The binder covered a largely helical face of an acyl carrier protein from Bacillota, where exposed leucine, valine and methionine side chains lay among many aspartates and glutamates.

Target sequence: MTLEKVQNILADQFEVAADSISADTNIVDDLGADSLDVVELIMSVEDEFGLSIPDEDATELTTVGKIVEYIESKL

The starting design was an antibody Fv: VH: EVQLVQSGAEVKKPGESLKISCKGSGYESRYDFIGWVRQMPGKGLEWMGLINLGDSVAEYSPSFQGQVTISADKSITTAYLQWSSLKASDTAMYYCARIDGGLRLTLGSWGQGTLVTVSS VL: DIVMTQTPLSSPVTLGQPASISCRSSQSLESEYRPPSLSWLQQRPGQPPRLLIYEVSNRASGVPDRFSGSGAGTDFTLKISRVEAEDVGVYYCMQRKRKSFTFGGGTKVEIK

The two are predicted to dock like this:
Amino acid sequence: MTLEKVQNILADQFEVAADSISADTNIVDDLGADSLDVVELIMSVEDEFGLSIPDEDATELTTVGKIVEYIESKL
Amino acid sequence: EVQLVQSGAEVKKPGESLKISCKGSGYESRYDFIGWVRQMPGKGLEWMGLINLGDSVAEYSPSFQGQVTISADKSITTAYLQWSSLKASDTAMYYCARIDGGLRLTLGSWGQGTLVTVSS
Amino acid sequence: DIVMTQTPLSSPVTLGQPASISCRSSQSLESEYRPPSLSWLQQRPGQPPRLLIYEVSNRASGVPDRFSGSGAGTDFTLKISRVEAEDVGVYYCMQRKRKSFTFGGGTKVEIK
């Protein structure tokens, strides 16, 4: 499940419970990500799903739901 | 090739202010981050903090929070490290380093160092 | 904070012989989704640090293949298969977790 995998990536990176993360979770506002955290998150997503995410697309990935939709659109 | 060029050595007295610089070449594909590292005479390396050149937002190691100011001027790809009031204990070599996305966010390129000597 | 402990503090080595430097972290550097962010730096006398190894085992550009890195969990190793005169200096391990970097205390490699 794409959502479950994204939840687990975020839980690992931000040291929070995976089940506390929903599609509405905002990476910056809810998890406190800074710009370095965002770069690292994108790297983890690229590695897990075998993707290459252009910078312009990455800037739009502000919530878990957007990340999941993006990943699924490329699979 | 990425190069980081730091400002020259400084000899100062306690209580004086100082701003040293680190000028880089180019940007990474995603973000440009510059870190600052202190090396006291005969000692190891200490992480001071970093700055994102794109948005000028700095983050500090707890040991250095409130002790220095890290700033940037994106227009000339330059990061700065600044003291409002130097102490003798600030005598050290100061390095800047680039956090390199192509090297999985490690410190890939280092400046030549700026020696700061603070003596009364 | 994660503490990085290096051993030995000093490693006198005969030219052409191997050297091995250990780095231990106070907590595991493992991630299910990323290789450990563990790097090795070389600082030759009078010079700035230079990146040798990133993500445990990847050599940076221009680093000779006599340098190799390995490890997992809390235990990491830098090896120099045949020490050359130019390898004299201090070696640091370094880890990153989010925006926080931590250095080991350093290991001095010198020719005996």

All structures and effects on binding described here were computed, not measured. Numbering runs sequentially along each chain, without an antibody numbering scheme. Binder residues are marked heavy or light, and all others belong to the target. Each candidate was made from the best design so far.

## Candidate 1: heavy G101R

Heavy Gly101, in CDR-H3, had no lasting contact with the target. The call for G101R was that predicted binding went up, and the mutation was kept. The arginine lay against Val39, formed salt bridges with Glu46 and Asp55, and hydrogen-bonded to the Ile53 backbone. Heavy Ser29 also gained a hydrogen bond to Asp55. Filling vacant space probably helped.

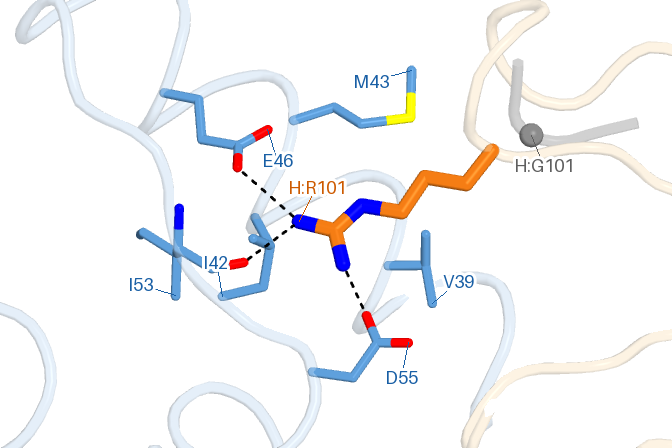
Heavy G101R, with the old side chain gray, the new one orange, and target residues including Val39, Glu46 and Asp55 blue. Here and below, any dashes link polar atoms that lie close in one sampled model; the text counts only contacts that most of the models share.

## Candidate 2: heavy R101F

Phenylalanine replaced heavy Arg101, which reached Val39, Glu46, Ile53 and Asp55. After R101F, predicted affinity was about level with the best design so far, and arginine stayed. The ring gave up the polar contacts but rested on Val39 and Met43, while heavy Arg30 paired with Asp55. Nonpolar bulk could apparently substitute for charge here.

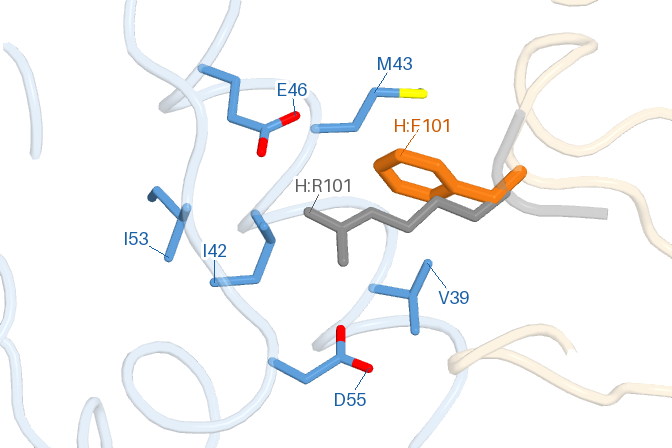
Heavy R101F near target Val39, Met43 and Asp55.

## Candidate 3: light Y33S

Light Tyr33, in CDR-L1, lay across Asn8, Ile9 and Asp12. Y33S left modelled binding much as it was and was not kept. Serine hydrogen-bonded to Asp12, perhaps offsetting the loss of the ring.

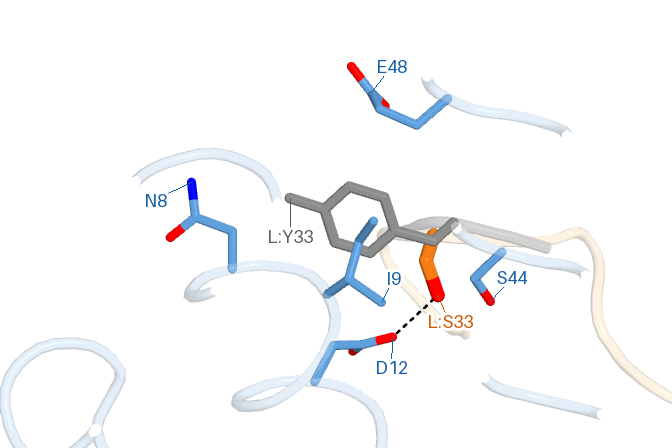
Light Y33S near target Asn8, Ile9 and Asp12.

## Candidate 4: light E32A

Light Glu32, in CDR-L1, sat near the similarly charged Asp12. E32A left the binder's predicted hold about the same and was set aside. Alanine only grazed Asp12, and the result suggested that the repulsion had cost little.

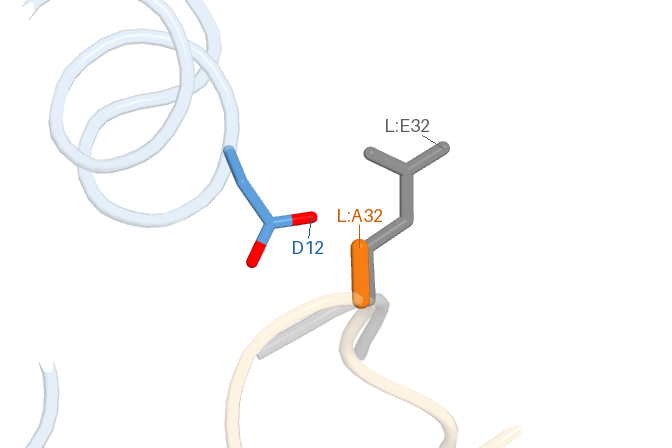
Light E32A beside target Asp12.

## Candidate 5: light R96F

Light Arg96, in CDR-L3, formed a salt bridge with Glu40. R96F was a heavy loser for predicted binding and was discarded. Phenylalanine met Leu36 but could not replace the charge pairing, and light Lys97 and light Arg98 lost their bridges to Glu15 and Asp37. The arginine may have helped position the whole loop.

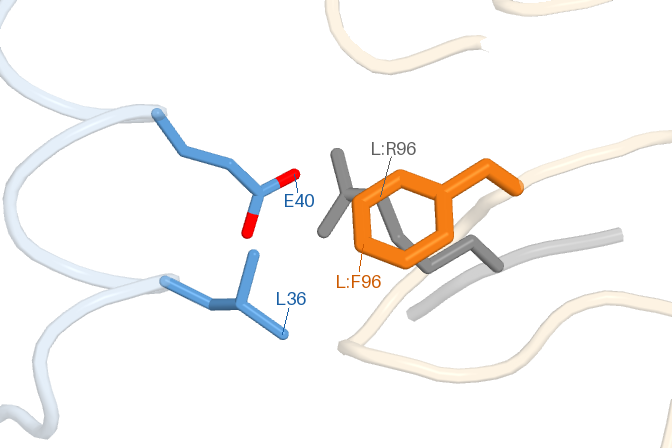
Light R96F with target Leu36 and Glu40.

## Candidate 6: light R98T

Light Arg98, also in CDR-L3, leaned on Phe14 and paired with Asp37. The computed verdict on R98T was a loss, so arginine remained. Threonine made no lasting contact, probably because it lacked both the reach and the charge.

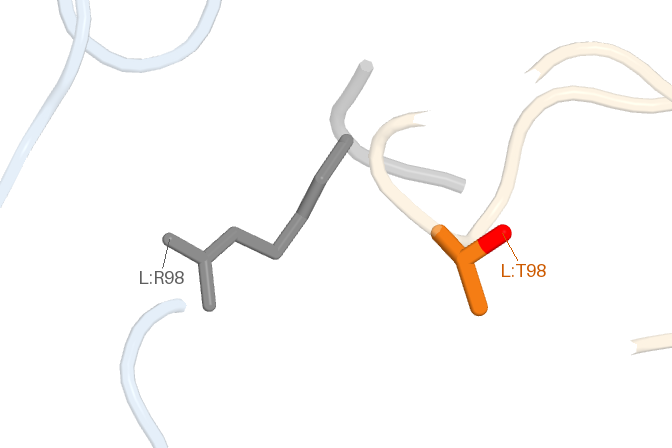
Light R98T, with the old binder laid onto the new pose and no target residue close enough to draw.

## Candidate 7: heavy R101G and light E32K

This pair removed the heavy Arg101 side chain from Val39, Glu46, Ile53 and Asp55, and reversed the charge of light Glu32 near Asp12. Predicted binding went down, and neither mutation was kept. Glycine only brushed Met43, and lysine formed no salt bridge with Asp12. Undoing the gain of candidate 1 was the likelier cause, although the lysine was not tested alone.

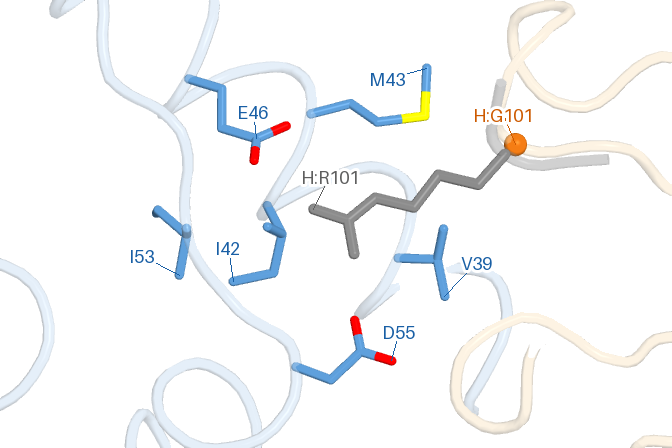
Heavy R101G near target Val39, Met43, Glu46 and Asp55.

## Candidate 8: light E32P and light S100L

Light Glu32 sat near Asp12, while light Ser100, in CDR-L3, had no regular target partner. After E32P and S100L, the binder showed a gain in predicted affinity, and both were carried forward. Proline scarcely reached Asp12 and leucine stayed off the target, while light Arg34 shifted its packing from Ser44 to Gln13. These contacts did not explain the gain. A change in loop shape was possible, but neither mutation could be credited alone.

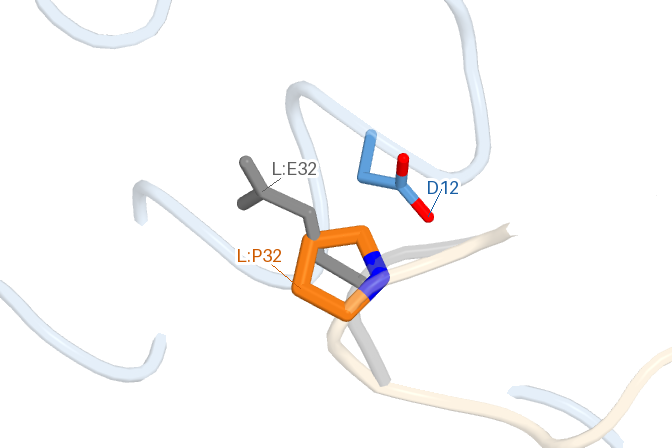
Light E32P beside target Asp12.

## Candidate 9: heavy G54D

Heavy Gly54, in CDR-H2, made no sustained target contact. G54D did little to computed binding and was not adopted. The aspartate also found no partner, so its charge was probably too remote from the acidic surface to matter.

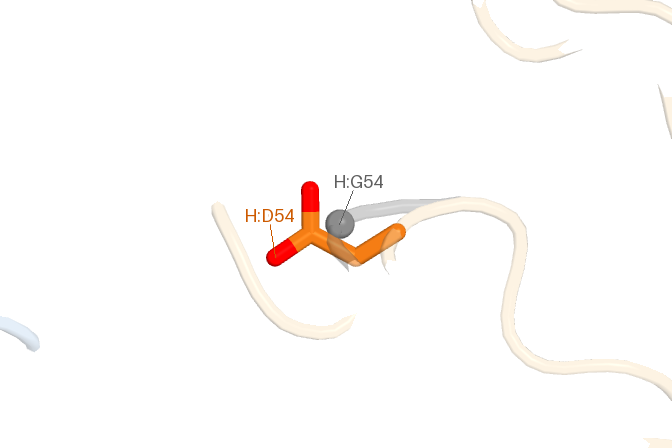
Heavy G54D, with no target residue close enough to draw.

## Candidate 10: light K99A

Light Lys99, in CDR-L3, had paired with Asp34 in the starting design but now only skimmed Asp34 and Leu36. K99A left the expected hold as it was, and lysine stayed. Alanine skimmed the same residues, suggesting that this positive charge contributed little.

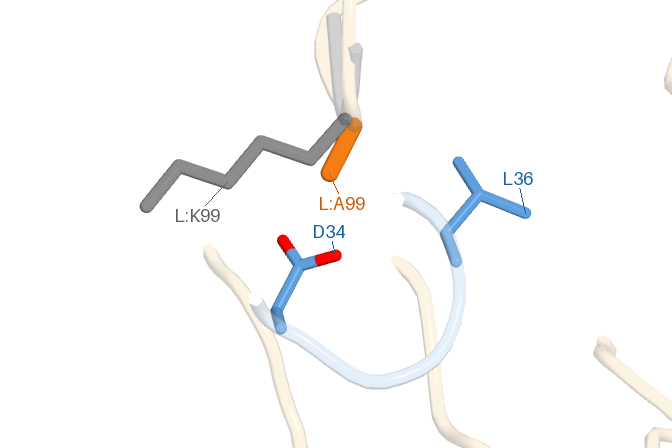
Light K99A with target Asp34 and Leu36.

## Candidate 11: heavy G54D and heavy R101A

Heavy Gly54 lay clear of the target, whereas heavy Arg101 engaged Val39, Glu46, Ile53 and Asp55. G54D with R101A was a loser for predicted binding and was dropped. The aspartate again lacked a partner, and alanine hardly reached Val39. Heavy Phe33 also lost contact with Val39, and heavy Leu105 with Leu36. Because G54D alone had been neutral, shortening heavy Arg101 was the probable cause.

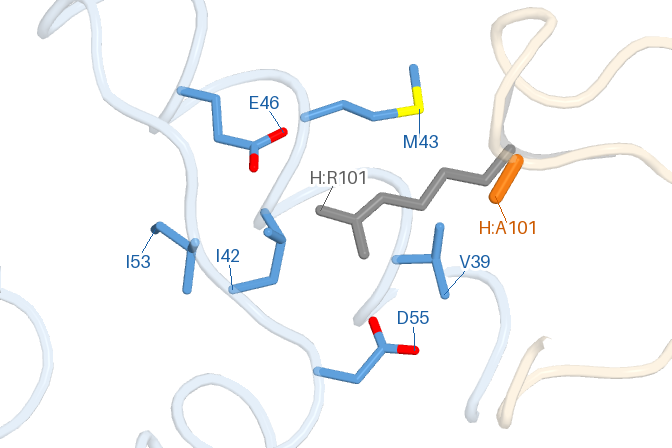
Heavy R101A near target Val39, Glu46 and Asp55.

## Candidate 12: light R34H

Light Arg34, in CDR-L1, formed salt bridges with Asp12 and Glu40, lay against Gln13 and hydrogen-bonded to Ser44. The computed verdict on R34H was a gain, making this the best design so far. Yet histidine only grazed Glu40, and heavy Arg101 lost its bond to the Ile53 backbone, while heavy Ile99 gained contact with Leu36. The contacts offered no clear explanation, though the shorter side chain may have let the neighboring loops settle differently.

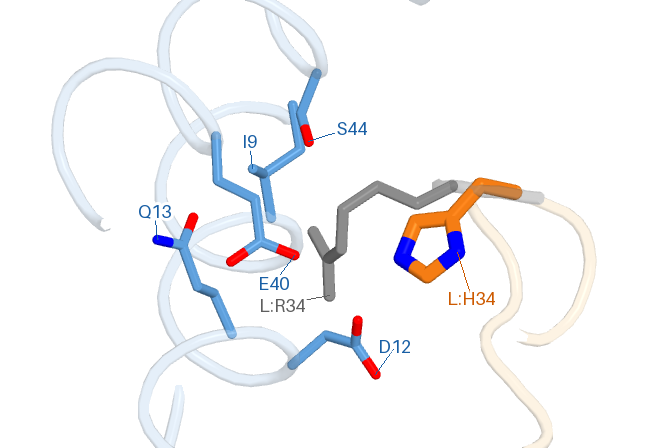
Light R34H near target Asp12, Gln13, Glu40 and Ser44.

## Candidate 13: heavy N52Q

Heavy Asn52, in CDR-H2, hydrogen-bonded to Ser35. The call for N52Q was that predicted binding fell sharply, so asparagine stayed. Glutamine still bonded to Ser35, but heavy Tyr31 lost its contact there. That change seemed small for so large a loss; the extra methylene may have strained a close fit.

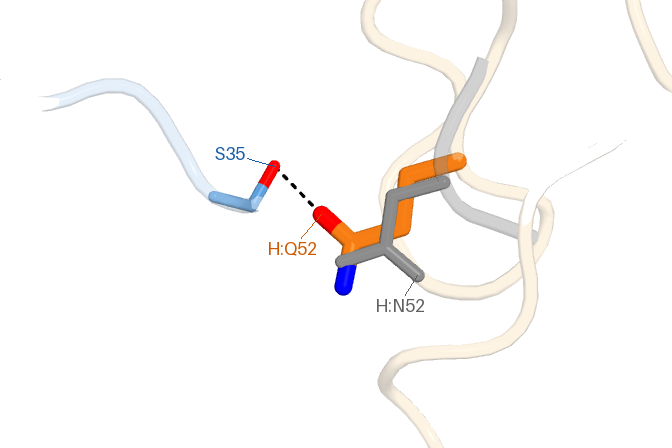
Heavy N52Q beside target Ser35.

## Candidate 14: heavy R30I

Heavy Arg30, in CDR-H1, rested on Asp55 and Thr59. After R30I, expected affinity was on a par with the best design so far, which remained unchanged. Isoleucine covered the same residues and also Glu56. The arginine had formed no salt bridge in this design, so its charge was plausibly dispensable.

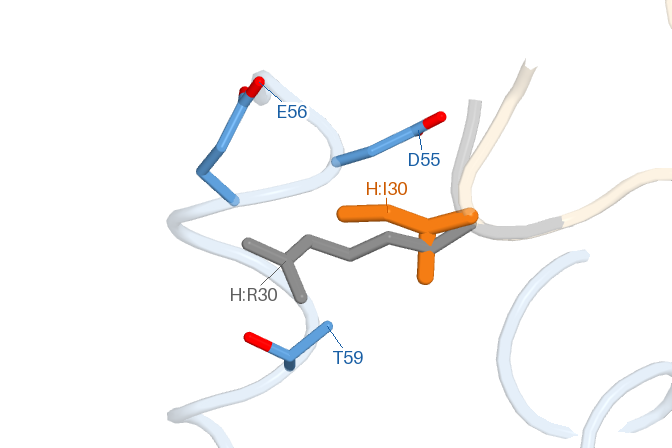
Heavy R30I with target Asp55, Glu56 and Thr59.

## Candidate 15: heavy F33Y and heavy I99V

Heavy Phe33, in CDR-H1, sat against Ser35, Leu36 and Val39, and heavy Ile99, in CDR-H3, touched Leu36. Together, F33Y and I99V greatly weakened modelled binding and were rejected. Tyrosine hydrogen-bonded to Ser35 and the Leu36 backbone but lost Val39, while valine scarcely reached Leu36. Heavy Arg30 and heavy Tyr31 also came away from Asp55. New hydrogen bonds apparently could not repay the lost packing, though each mutation's share was unresolved.

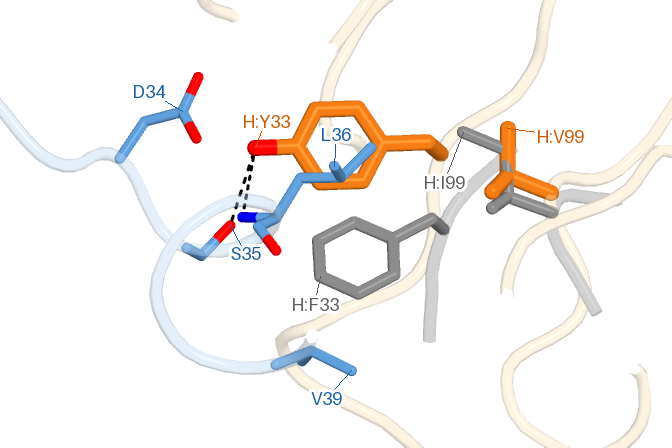
Heavy F33Y and heavy I99V with target Asp34, Ser35, Leu36 and Val39.

## Candidate 16: light R96Q

Glutamine replaced light Arg96, the salt-bridge partner of Glu40. R96Q left the predicted hold far looser and was not kept. Glutamine found no stable contact, and light Lys97 again lost Glu15, although light Arg98 picked it up. With both aromatic and neutral polar replacements faring badly, a positive charge reaching Glu40 appeared to be what mattered.

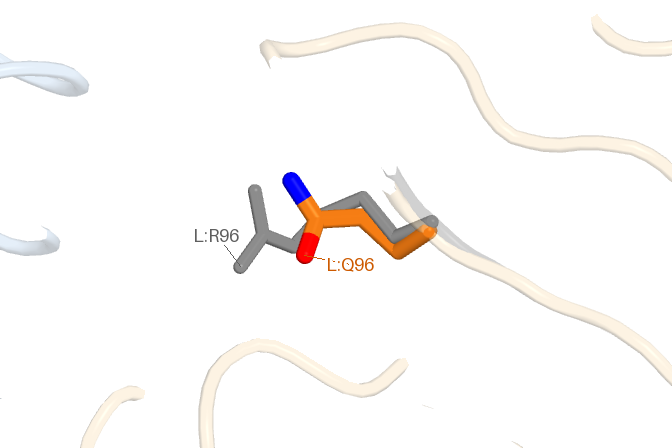
Light R96Q, with the old binder laid onto the new pose and no target residue near enough to show.

## Candidate 17: heavy E59Y and heavy L105E

Heavy Glu59, in CDR-H2, lay against Asp34 despite their like charges, and heavy Leu105, in CDR-H3, nestled among Leu36, Glu40 and Met43. E59Y with L105E lost by a wide margin in predicted binding, and both were discarded. Tyrosine contacted Asp34 and Leu36 and hydrogen-bonded to Ser35, but the new glutamate made no lasting contact. Putting an acid by a nonpolar patch and Glu40 was the likelier problem, although neither mutation was isolated.

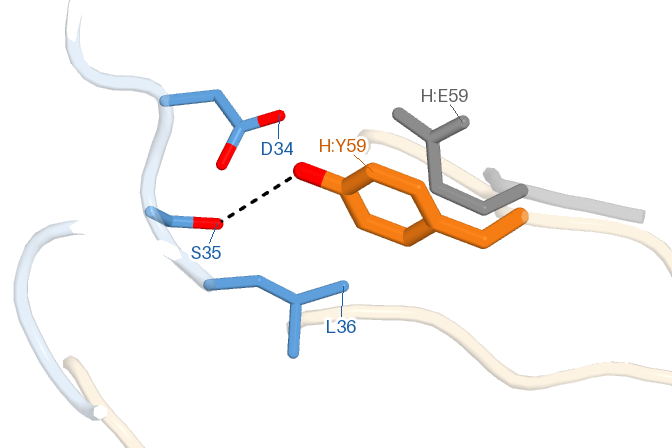
Heavy E59Y near target Asp34, Ser35 and Leu36, with the old binder laid onto the new pose.

## Candidate 18: heavy S29K and light P32S

Heavy Ser29, in CDR-H1, hydrogen-bonded to Asp55, and light Pro32 just brushed Asp12. The computed verdict on S29K with P32S was neutral, and the pair was not retained. Lysine lost the bond to Asp55, while serine brushed Asp12 as proline had. Unless the effects cancelled, neither that bond nor the proline seemed essential.

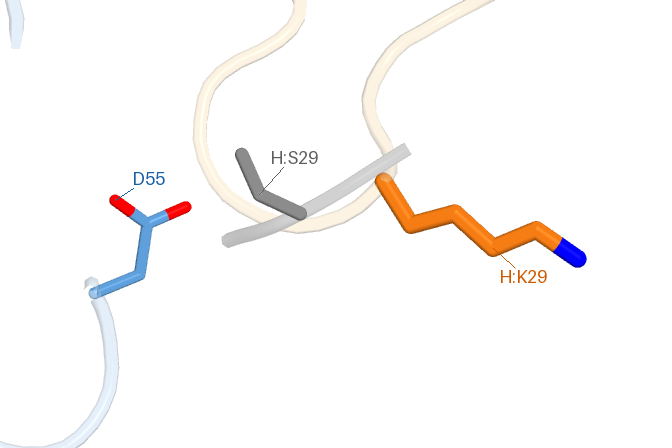
Heavy S29K beside target Asp55.

## The overall best design

Candidate 12 was the best overall, carrying heavy G101R with light E32P, R34H and S100L. Its predicted binding was far better than that of the starting design, and its interface was modelled with confidence.

Final sequence: VH: EVQLVQSGAEVKKPGESLKISCKGSGYESRYDFIGWVRQMPGKGLEWMGLINLGDSVAEYSPSFQGQVTISADKSITTAYLQWSSLKASDTAMYYCARIDRGLRLTLGSWGQGTLVTVSS VL: DIVMTQTPLSSPVTLGQPASISCRSSQSLESPYHPPSLSWLQQRPGQPPRLLIYEVSNRASGVPDRFSGSGAGTDFTLKISRVEAEDVGVYYCMQRKRKLFTFGGGTKVEIK

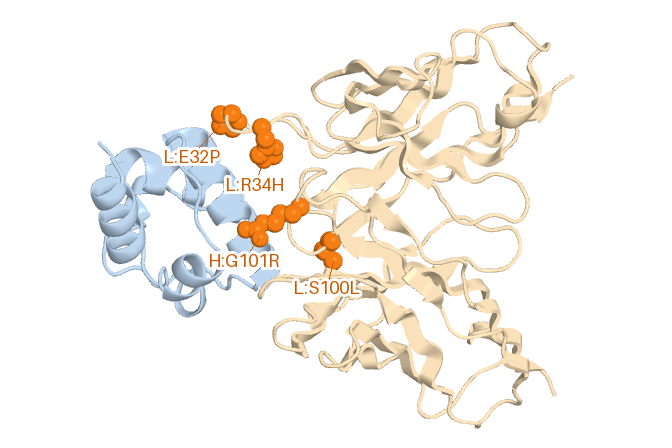
The final complex, with the target pale blue, the binder pale orange, and side chains that differ from the start as orange spheres.

## What the predictions favored

The predictions favored close nonpolar packing over Leu36, Val39 and Met43, supplied by heavy Phe33, heavy Ile99 and heavy Leu105, although these were tested only in paired mutations. Heavy position 101 called for a large side chain, with arginine and phenylalanine serving about equally. At Ser35, the short amide of heavy Asn52 was strongly preferred to glutamine.

Positive charge was favored at particular places, above all light Arg96 against Glu40, followed by light Arg98 against Asp37. Heavy Arg104 and light Lys97 paired with Asp47 and Glu15 but were never varied. The acidic surface did not reward every basic residue: heavy Arg30 and light Lys99 were replaceable, and histidine outdid arginine at light position 34. Light Pro32 and light Leu100 were favored together, for reasons the contacts did not reveal.

The changes to avoid, by these predictions, were neutralizing light Arg96 or light Arg98, leaving heavy position 101 small, lengthening heavy Asn52, and probably making the side chains over the nonpolar patch smaller or more polar.